Mutating a nanobody against a DUF4240 domain-containing protein

The target is a DUF4240 domain-containing protein from Bacillales: METEVLYYKKFERKVLAIDYIEWASTMLQNGISTHYLNMLASLTEPLNIFEVEEYFNRAWYELNITGPSYDESAKHYVRYLLSQIVDDPRIAIENANEVYTIVRDHFFNEEHDRWYAISEMIDDFLYGDNRDNINRSSLNQVIVQVSKQHLKTK

The starting nanobody, numbered sequentially along its chain: QVQLAETGGGLVQPGGARTLSCAASESTSNLLIIGWYRQAPGKPRELVAEIWFSRPPNYGDSLKGRFTISRDNAANTVNLQMNNLAPEDTALYYCNAIFFSSDDVYDYWGQGTQVTVSS

In silico complex, binder last:
């Protein structure tokens, strides 16, 4: 789990104890090692959120780095969700709904307009009259295509 | 297989107008997403305008109001009306059509037409 993805979960108050451990493991895999990164990555269930966050805070201090902003974290989290859509189209609708929520709140460009269109297509398919005459498989393919196009941008 | 051919490019003076046309080798009434992209030298390709099924058009940032996309099903074309052109609009303009059948996705690109706005 990348630092920006972890921080988005923290900003949204959705971070889980396991997220910190997966983050620490990723840092170690990337060749970044500290005393508390190793301790955090070594924790096993049952997890104590207070212990986990204490080890995270100490590891963070050791790294002496600037954390990402909320908008920067949101950008990386959107890309994380899009990569999951491309890897497994079966979650396309669920992840696209979450992507639109994030893009609506943080983005004001053509990606916003495209994900708004996707959100409206999903609502029309699930709860409306299916004006586009689309099935779930084709809708997932539209979402995958848009995800691939978005991932090509910076 | 659909082929796309762009026409209408050329040299235009600042403040001028131009209409680009994209002719499809097959009916565009079955295309789900169709639109225009542009690429200026040294820059990434960017969205100009697109039409998603029968929904209202989407436009690239700051292009709405100056640029208008429309579909002409009788002529089997997708047109881009560009108004109040400026040197920053100088680019190679591409037509794109994405067709979604029951089980397949087909992504078609034209060869592009150059629009050059004199400085």
């Amino acid at each position: 789990m990348e630092t920006e993805v972890l921080y988005y979960k923290k900003f949204e108050r959705k971070v889980l104890a396991i997220d910190y451990i997966e983050w620490a493991s990723t840092m170690l895999q990337n060749g970044i090692s500290t005393h508390y990164l190793n301790m955090l990555a070594s924790l096993t269930e049952p997890l104590n959120i207070f212990e986990v966050e204490e080890y995270f805070n100490r590891a963070w201090y050791e790294l002496n780095i600037t954390g990402p902003s909320y908008d920067e974290s949101a950008k990386h989290y959107v890309r994380y969700l899009l990569s999951q859509i491309v890897d497994d189209p079966r979650i396309a609708i669920e992840n696209a709904n979450e992507v639109y929520t994030i893009v609506r709140d943080h983005f004001f460009n053509e990606e916003h307009d495209r994900w708004y269109a996707i959100s409206e297509m999903i609502d029309d398919f699930l709860y409306g009259d299916n004006r586009d005459n689309i099935n779930r498989s084709s809708l997932n393919q539209v979402i995958v295509q848009v995800s691939k196009q978005h991932l090509k941008t910076k | 297989q659909v082929q796309l051919a762009e026409t209408g490019g050329g040299l235009v003076q600042p403040g001028g107008a131009r209409t680009l046309s994209c002719a499809a080798s097959e009916s565009t009434s079955n295309l789900l997403i169709i639109g225009w992209y542009r690429q200026a030298p040294g820059k990434p390709r960017e969205l100009v305008a697109e039409i998603w099924f029968s929904r209202p058009p989407n436009y690239g940032d700051s292009l709405k109001g100056r640029f208008t996309i429309s579909r002409d099903n009788a002529a089997n074309t997708v047109n881009l009306q560009m108004n109040n052109l400026a040197p920053e609009d100088t680019a190679l303009y591409y037509c794109n059509a994405i067709f979604f059948s029951s089980d397949d996705v087909y992504d078609y690109w034209g060869q592009g037409t150059q629009v050059t706005v004199s400085s």

Every structure and outcome here reflects a computed view of the interface, not a laboratory measurement.

What does R55S/D107N do to the starting design? It is expected to hurt. In the binder's CDR2, Arg55 lay against the target's Met121 and formed salt bridges with its Asp124 and Asp132, while Asp107 in CDR3 only grazed the target's Gln145. Losing the salt bridges is a plausible cause, but the mutations came together and the variant has no reliable pose.

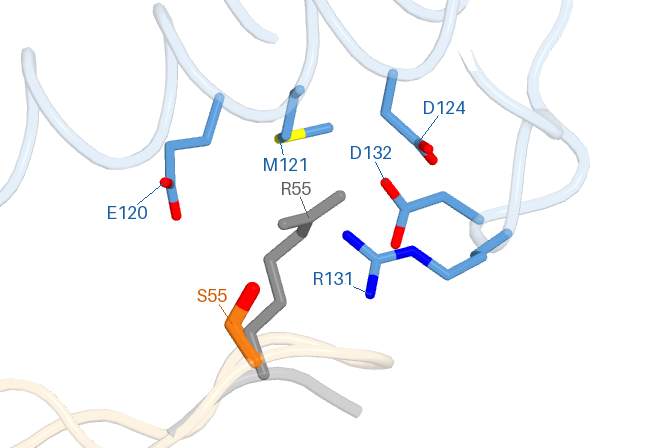
R55S laid onto the earlier pose near target Met121, Asp124 and Asp132, with the old side chain gray, the new one orange and target residues blue. Each close-up shows one of several predicted models, with close polar atoms joined by dashes; the text follows the consensus of the predictions, so the two can differ.

How does N58D fare in CDR2? It underperforms in silico. The binder's Asn58 rested against the target's Asp113, so an aspartate could bring two negative charges together. This variant also lacks a dependable pose, leaving its contacts unknown.

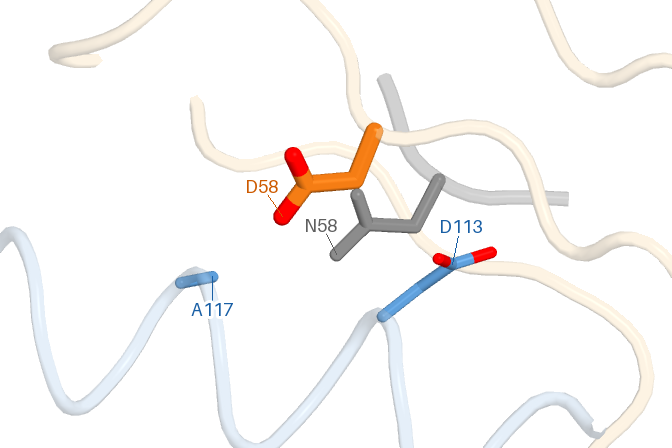
N58D near target Asp113 and Ala117.

What about lengthening an acidic CDR3 side chain with D107E? The predicted effect is positive, and this becomes the parent, the best design so far. The glutamate brushes the target's Gln149 as well as Gln145, and the binder's Phe53 gains contact with the target's Val142. Extra reach may help, though such light touches explain little.

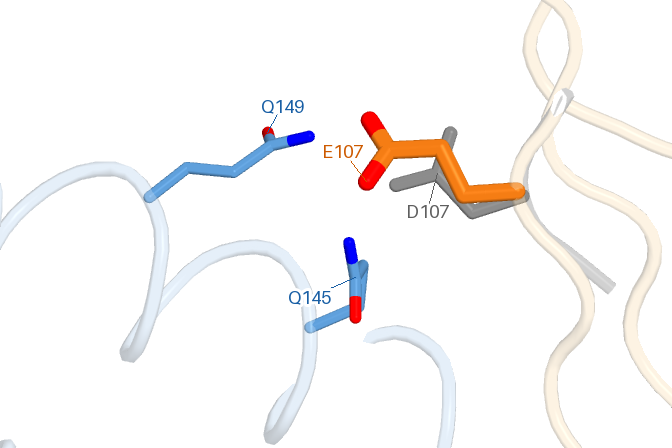
D107E with target Gln145 and Gln149.

What happens with W52F/I98L/V105G? The set is predicted to destabilize the complex. In CDR2, Phe52 keeps the tryptophan's contacts with the target's Ala117, Ile118, Met121 and Val146 but loses Arg114. In CDR3, Leu98 only skims the target's Gln145, where isoleucine packed, and Gly105 trades packing on the target's Gln141 for a backbone hydrogen bond to Gln145. Thinner CDR3 packing may be the cost.

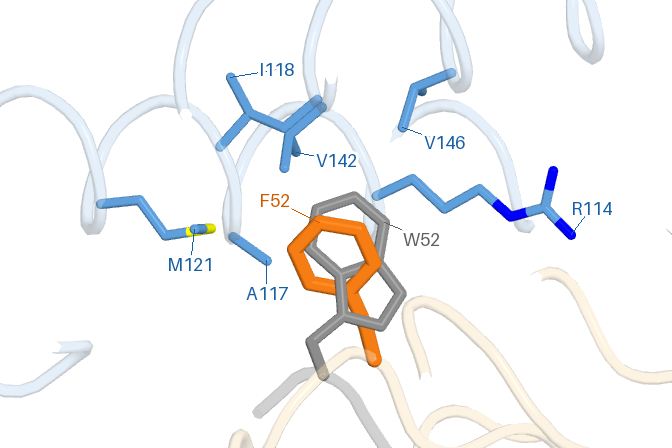
W52F among target Arg114, Ala117, Ile118, Met121, Val142 and Val146.

And W52F in different company, as W52F/S54N/I98F? This outperforms the parent in silico and replaces it. Phe52 again gives up the target's Arg114 but now reaches Val142, as do Leu32 and Ile33 in the binder's CDR1. Phe98 keeps the packing on the target's Gln145, and Asn54 in CDR2, like the serine, hardly meets its Asp132. Gathering nonpolar side chains around the target's Val142 may help, but W52F appears in both a loss and a gain, and no mutation can be credited alone.

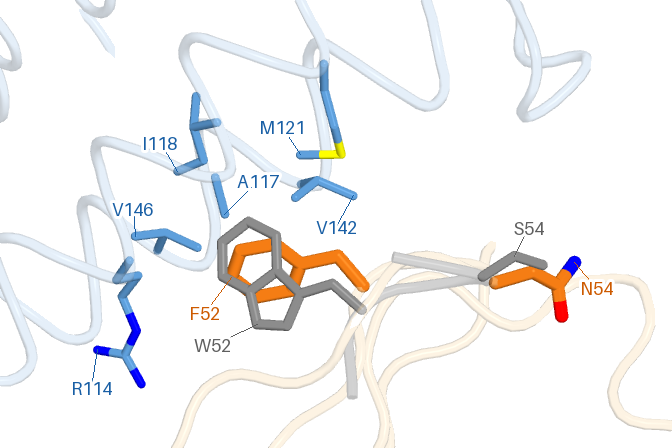
W52F/S54N, with target Ala117, Ile118, Met121, Val142 and Val146.

How does the CDR3 pair F100M/D104I compare? It is predicted to stabilize the complex and is carried forward as the new parent. Met100 covers the same target residues as the phenylalanine, Ser137, Ser138 and Gln141, and binder position 104 has no lasting contact either way. The contacts do not explain the gain, though a flexible methionine might fit this polar surface more easily.

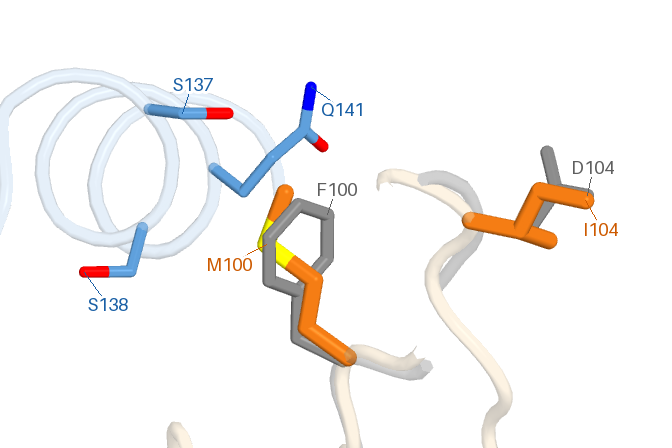
F100M/D104I, with target Ser137, Ser138 and Gln141.

What follows from I33L/F53Y/N58A? It is expected to hurt badly. The parent's Phe53, in CDR2, sits among the target's Met121, Ile134, Ser138 and Val142, whereas tyrosine merely grazes Asp132. Leu33 loses the isoleucine's packing on the target's Val142, while Ala58 settles against its Asp113. A hydroxyl may suit the largely nonpolar patch poorly, though the other mutations could share the blame.

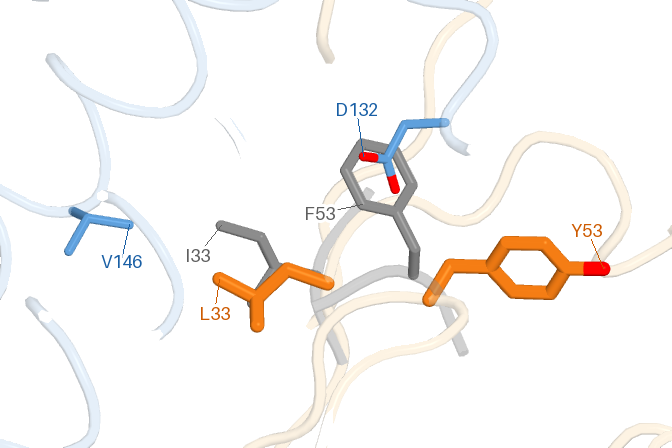
F53Y and I33L near target Asp132 and Val146, with the old binder laid onto the new pose.

Where does F53M/N58D lead? The predicted effect is strongly negative. Met53 keeps the target's Ile134 and picks up Asp132, but leaves Met121, Ser138 and Val142. Asp58 lingers near the target's Asp113, and the binder's Phe52 loses the target's Val142. Looser packing and charge repulsion may both contribute.

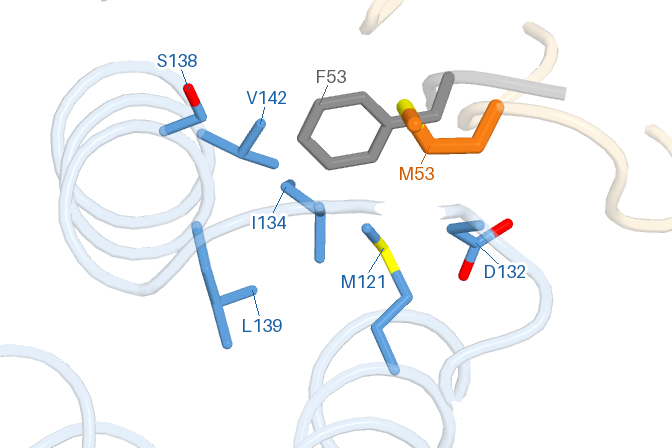
F53M with target Met121, Asp132, Ile134, Ser138 and Val142.

What if a further CDR2 mutation joins them, in F53M/P56V/N58D? The variant underperforms the parent in silico. Here Met53 holds the target's Ile134, Ser138 and Val142, missing only Met121, and neither Val56 nor Asp58 makes steady contact. The binder's framework Asp61 also loses its hydrogen bond to the backbone of the target's Glu110, so the cost may be spread out.

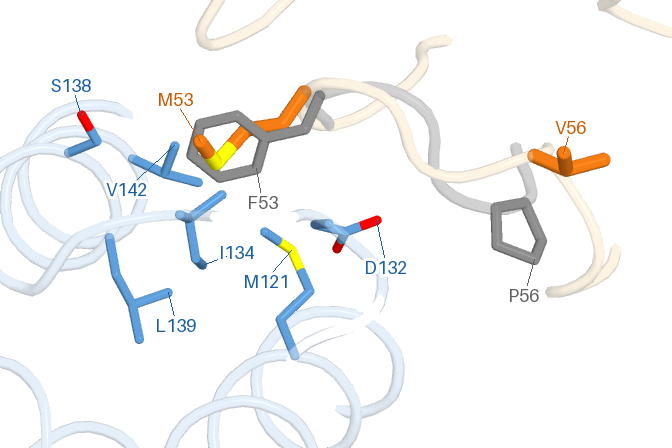
F53M/P56V, with target Met121, Ile134, Ser138 and Val142.

How does T28L/F53M/N58D do? It is predicted to destabilize the complex greatly. Position 28 in the binder's CDR1 stays clear of the target before and after. Met53 retains the target's Met121, Ile134 and Val142 but not Ser138, and Asp58 again brushes its Asp113. These modest contact changes do not account for so large a drop.

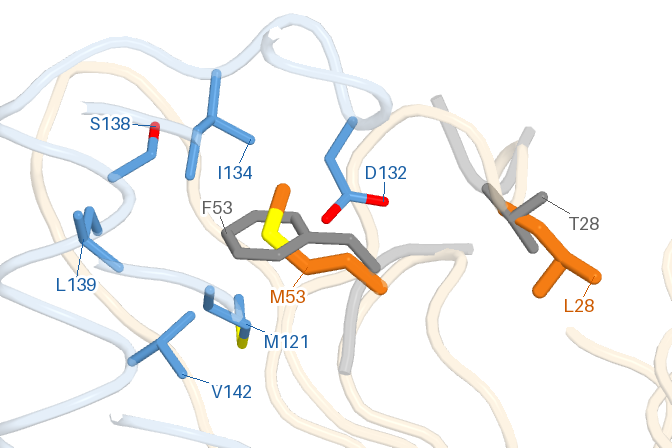
F53M and T28L, with target Met121, Ile134, Ser138 and Val142.

What is the result of S29D/F53M/P56V, which leaves the binder's Asn58 alone? It is expected to hurt. Neither position 29 in CDR1 nor position 56 engages the target steadily, and Met53 covers only the target's Ile134 and Val142. Methionine seems to fill this patch less fully than a flat ring.

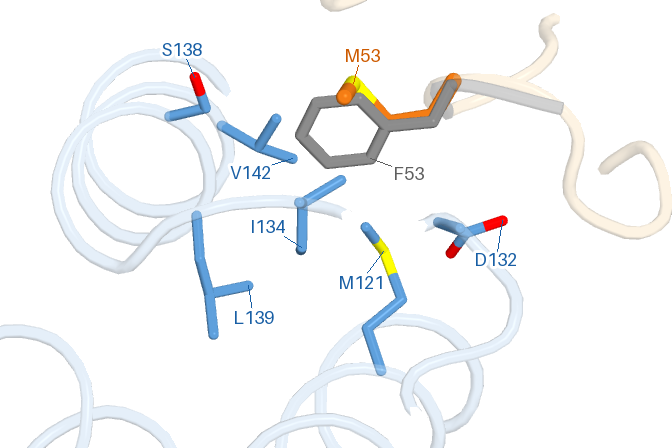
F53M with target Met121, Ile134, Ser138 and Val142.

What about the polar CDR2 pair F53R/N54H? The predicted effect is negative. Arg53 abandons the phenylalanine's patch and just reaches the target's Asp132, while His54 lies against the target's Arg131 and hydrogen bonds to its backbone. The binder's Leu32 and Ile33 both leave the target's Val142. The new polar contact apparently cannot repay the lost nonpolar packing.

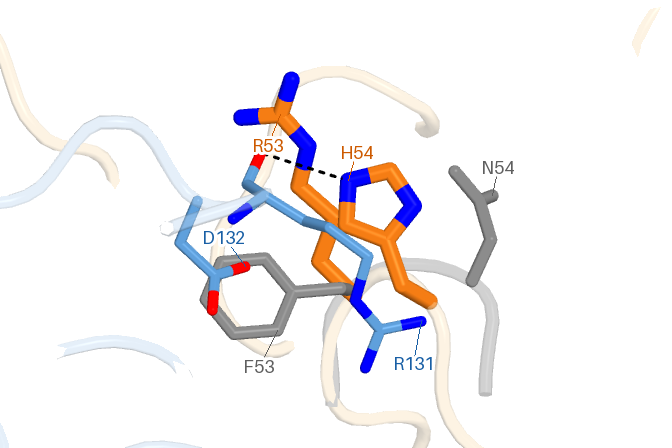
F53R/N54H near target Arg131 and Asp132, with the old binder laid onto the new pose.

How does F53I/R55D/F98I turn out? It underperforms by a wide margin in silico, and the binder shifts position. Asp55 forfeits the salt bridges to the target's Asp124 and Asp132 and lands by its Ala117, close to the like-charged Glu120. Ile53 leaves the nonpolar patch, and Ile98 scarcely reaches the target's Gln145. Reversing a charge beside acidic residues probably matters, but all three positions lose their earlier packing.

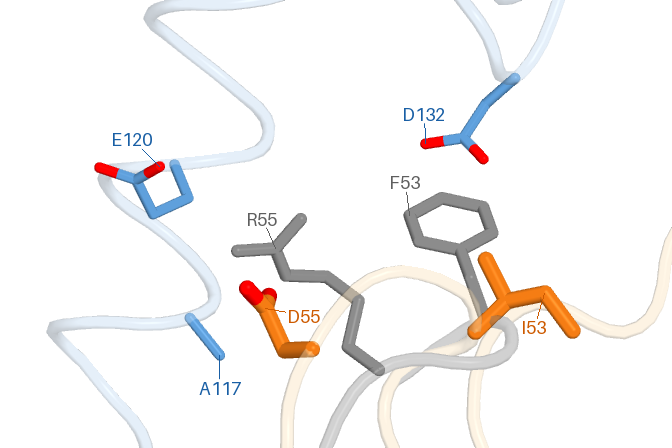
R55D and F53I near target Ala117, Glu120 and Asp132, with the old binder laid onto the new pose.

What does F53M/P56V do with no other mutation? It is predicted to destabilize the complex. Met53 touches the target's Ile134, Ser138 and Val142 but misses Met121, and Val56, like the proline, has no regular partner. Either the reduced packing or an altered loop could be responsible.

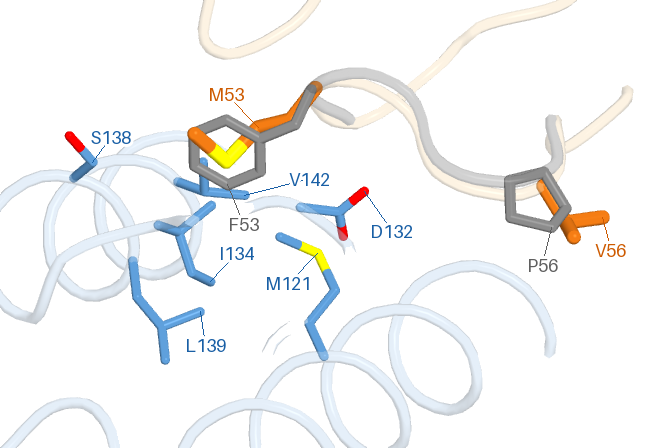
F53M/P56V, with target Met121, Ile134, Ser138 and Val142.

And L32A/P56V? The predicted effect is sharply negative. The binder's Leu32 packed against the target's Ser138 and Val142, and the short alanine only grazes Val142. Val56 still makes no steady contact. The binder's Phe52 and Phe53 also lose the target's Val142 and Ser138 respectively, suggesting that leucine supports the whole cluster.

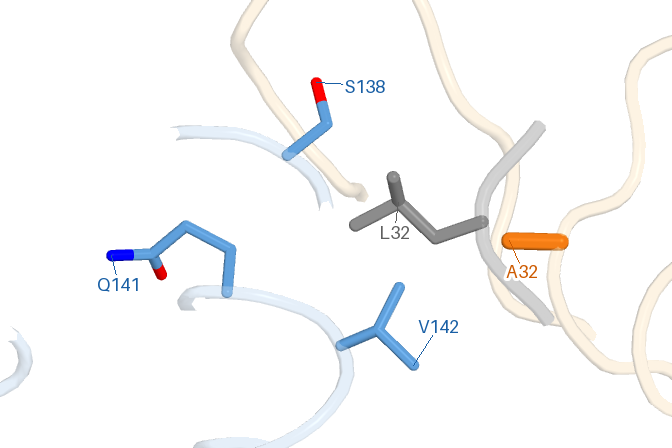
L32A with target Ser138, Gln141 and Val142.

What comes of two glycines, N58G/N96G? They are expected to hurt considerably. Gly58 drops the asparagine's faint contacts with the target's Asp113, Arg114 and Ala117, and position 96, at the base of CDR3, has no steady contact either way. The binder's Asp61 loses its bond to the target's Glu110, and its Met100 loses the target's Gln141. Glycine's flexibility may unsettle the binder at a distance.

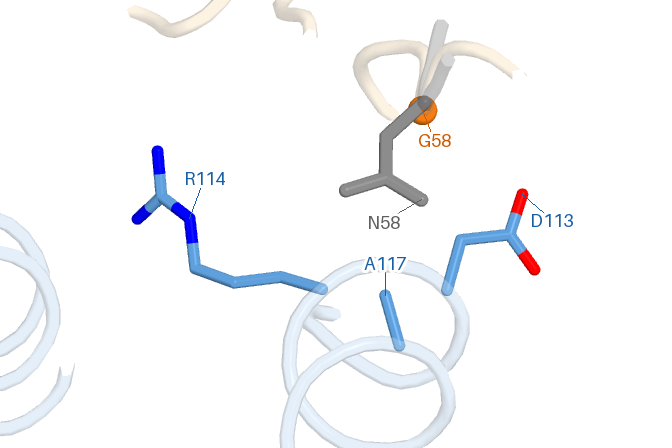
N58G near target Asp113, Arg114 and Ala117.

What does an added hydroxyl do in F98Y? The predicted effect is about neutral, and the parent stays. Tyr98 preserves the packing on the target's Gln145 and adds a hydrogen bond to its Gln149. Such a bond may simply replace one with water.

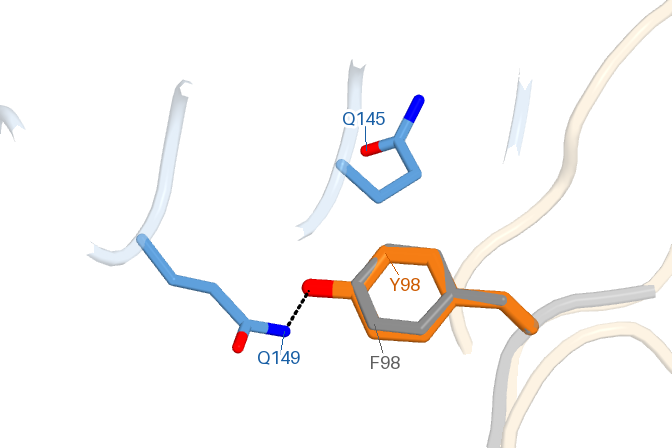
F98Y with target Gln145 and Gln149.

How does P56V fare alone? It underperforms in silico. Valine brushes the target's Ala117, where proline had no steady contact, but the neighboring Arg55 loses its salt bridge to the target's Asp124. Proline may hold CDR2 in shape. P56V could therefore explain part of the earlier losses that included it, and F53M was never tested alone.

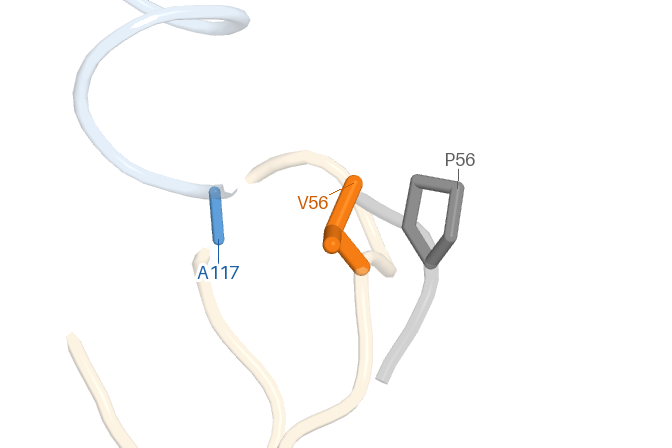
P56V near target Ala117.

The best design comes from the sixth round and carries W52F/S54N/I98F/F100M/D104I/D107E. It far outperforms the start in silico, with a confidently predicted interface: QVQLAETGGGLVQPGGARTLSCAASESTSNLLIIGWYRQAPGKPRELVAEIFFNRPPNYGDSLKGRFTISRDNAANTVNLQMNNLAPEDTALYYCNAFFMSSDIVYEYWGQGTQVTVSS

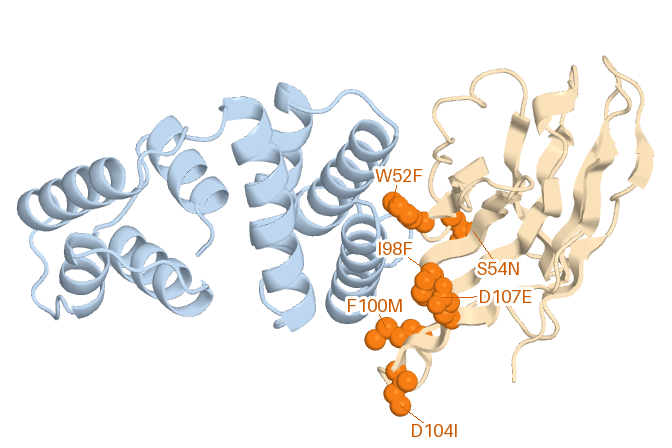
The whole final complex, with the target pale blue, the binder pale orange and side chains that differ from the start as orange spheres.

What, then, does this target want? The predictions favor a nonpolar cluster around its Val142, made of the binder's Leu32, Ile33, Phe52 and Phe53, with the two rings also covering the target's Ala117, Ile118, Met121, Ile134 and Val146. Around this, the favored design pairs opposite charges: binder Arg55 with target Asp124 and Asp132, binder Glu50 with target Arg114, and binder Lys64 with target Asp113. The binder's Asp61 adds a hydrogen bond to the backbone of the target's Glu110. In CDR3, either phenylalanine or tyrosine at 98 suits the target's Gln145, Met100 and Val105 cover its Gln141, and glutamate is preferred to aspartate at 107.

The predictions argue against aspartate at binder position 58 and valine in place of Pro56, each tested alone. On evidence from combined mutations only, they also disfavor replacing Phe53, removing the positive charge at 55, shrinking Leu32 and introducing glycines.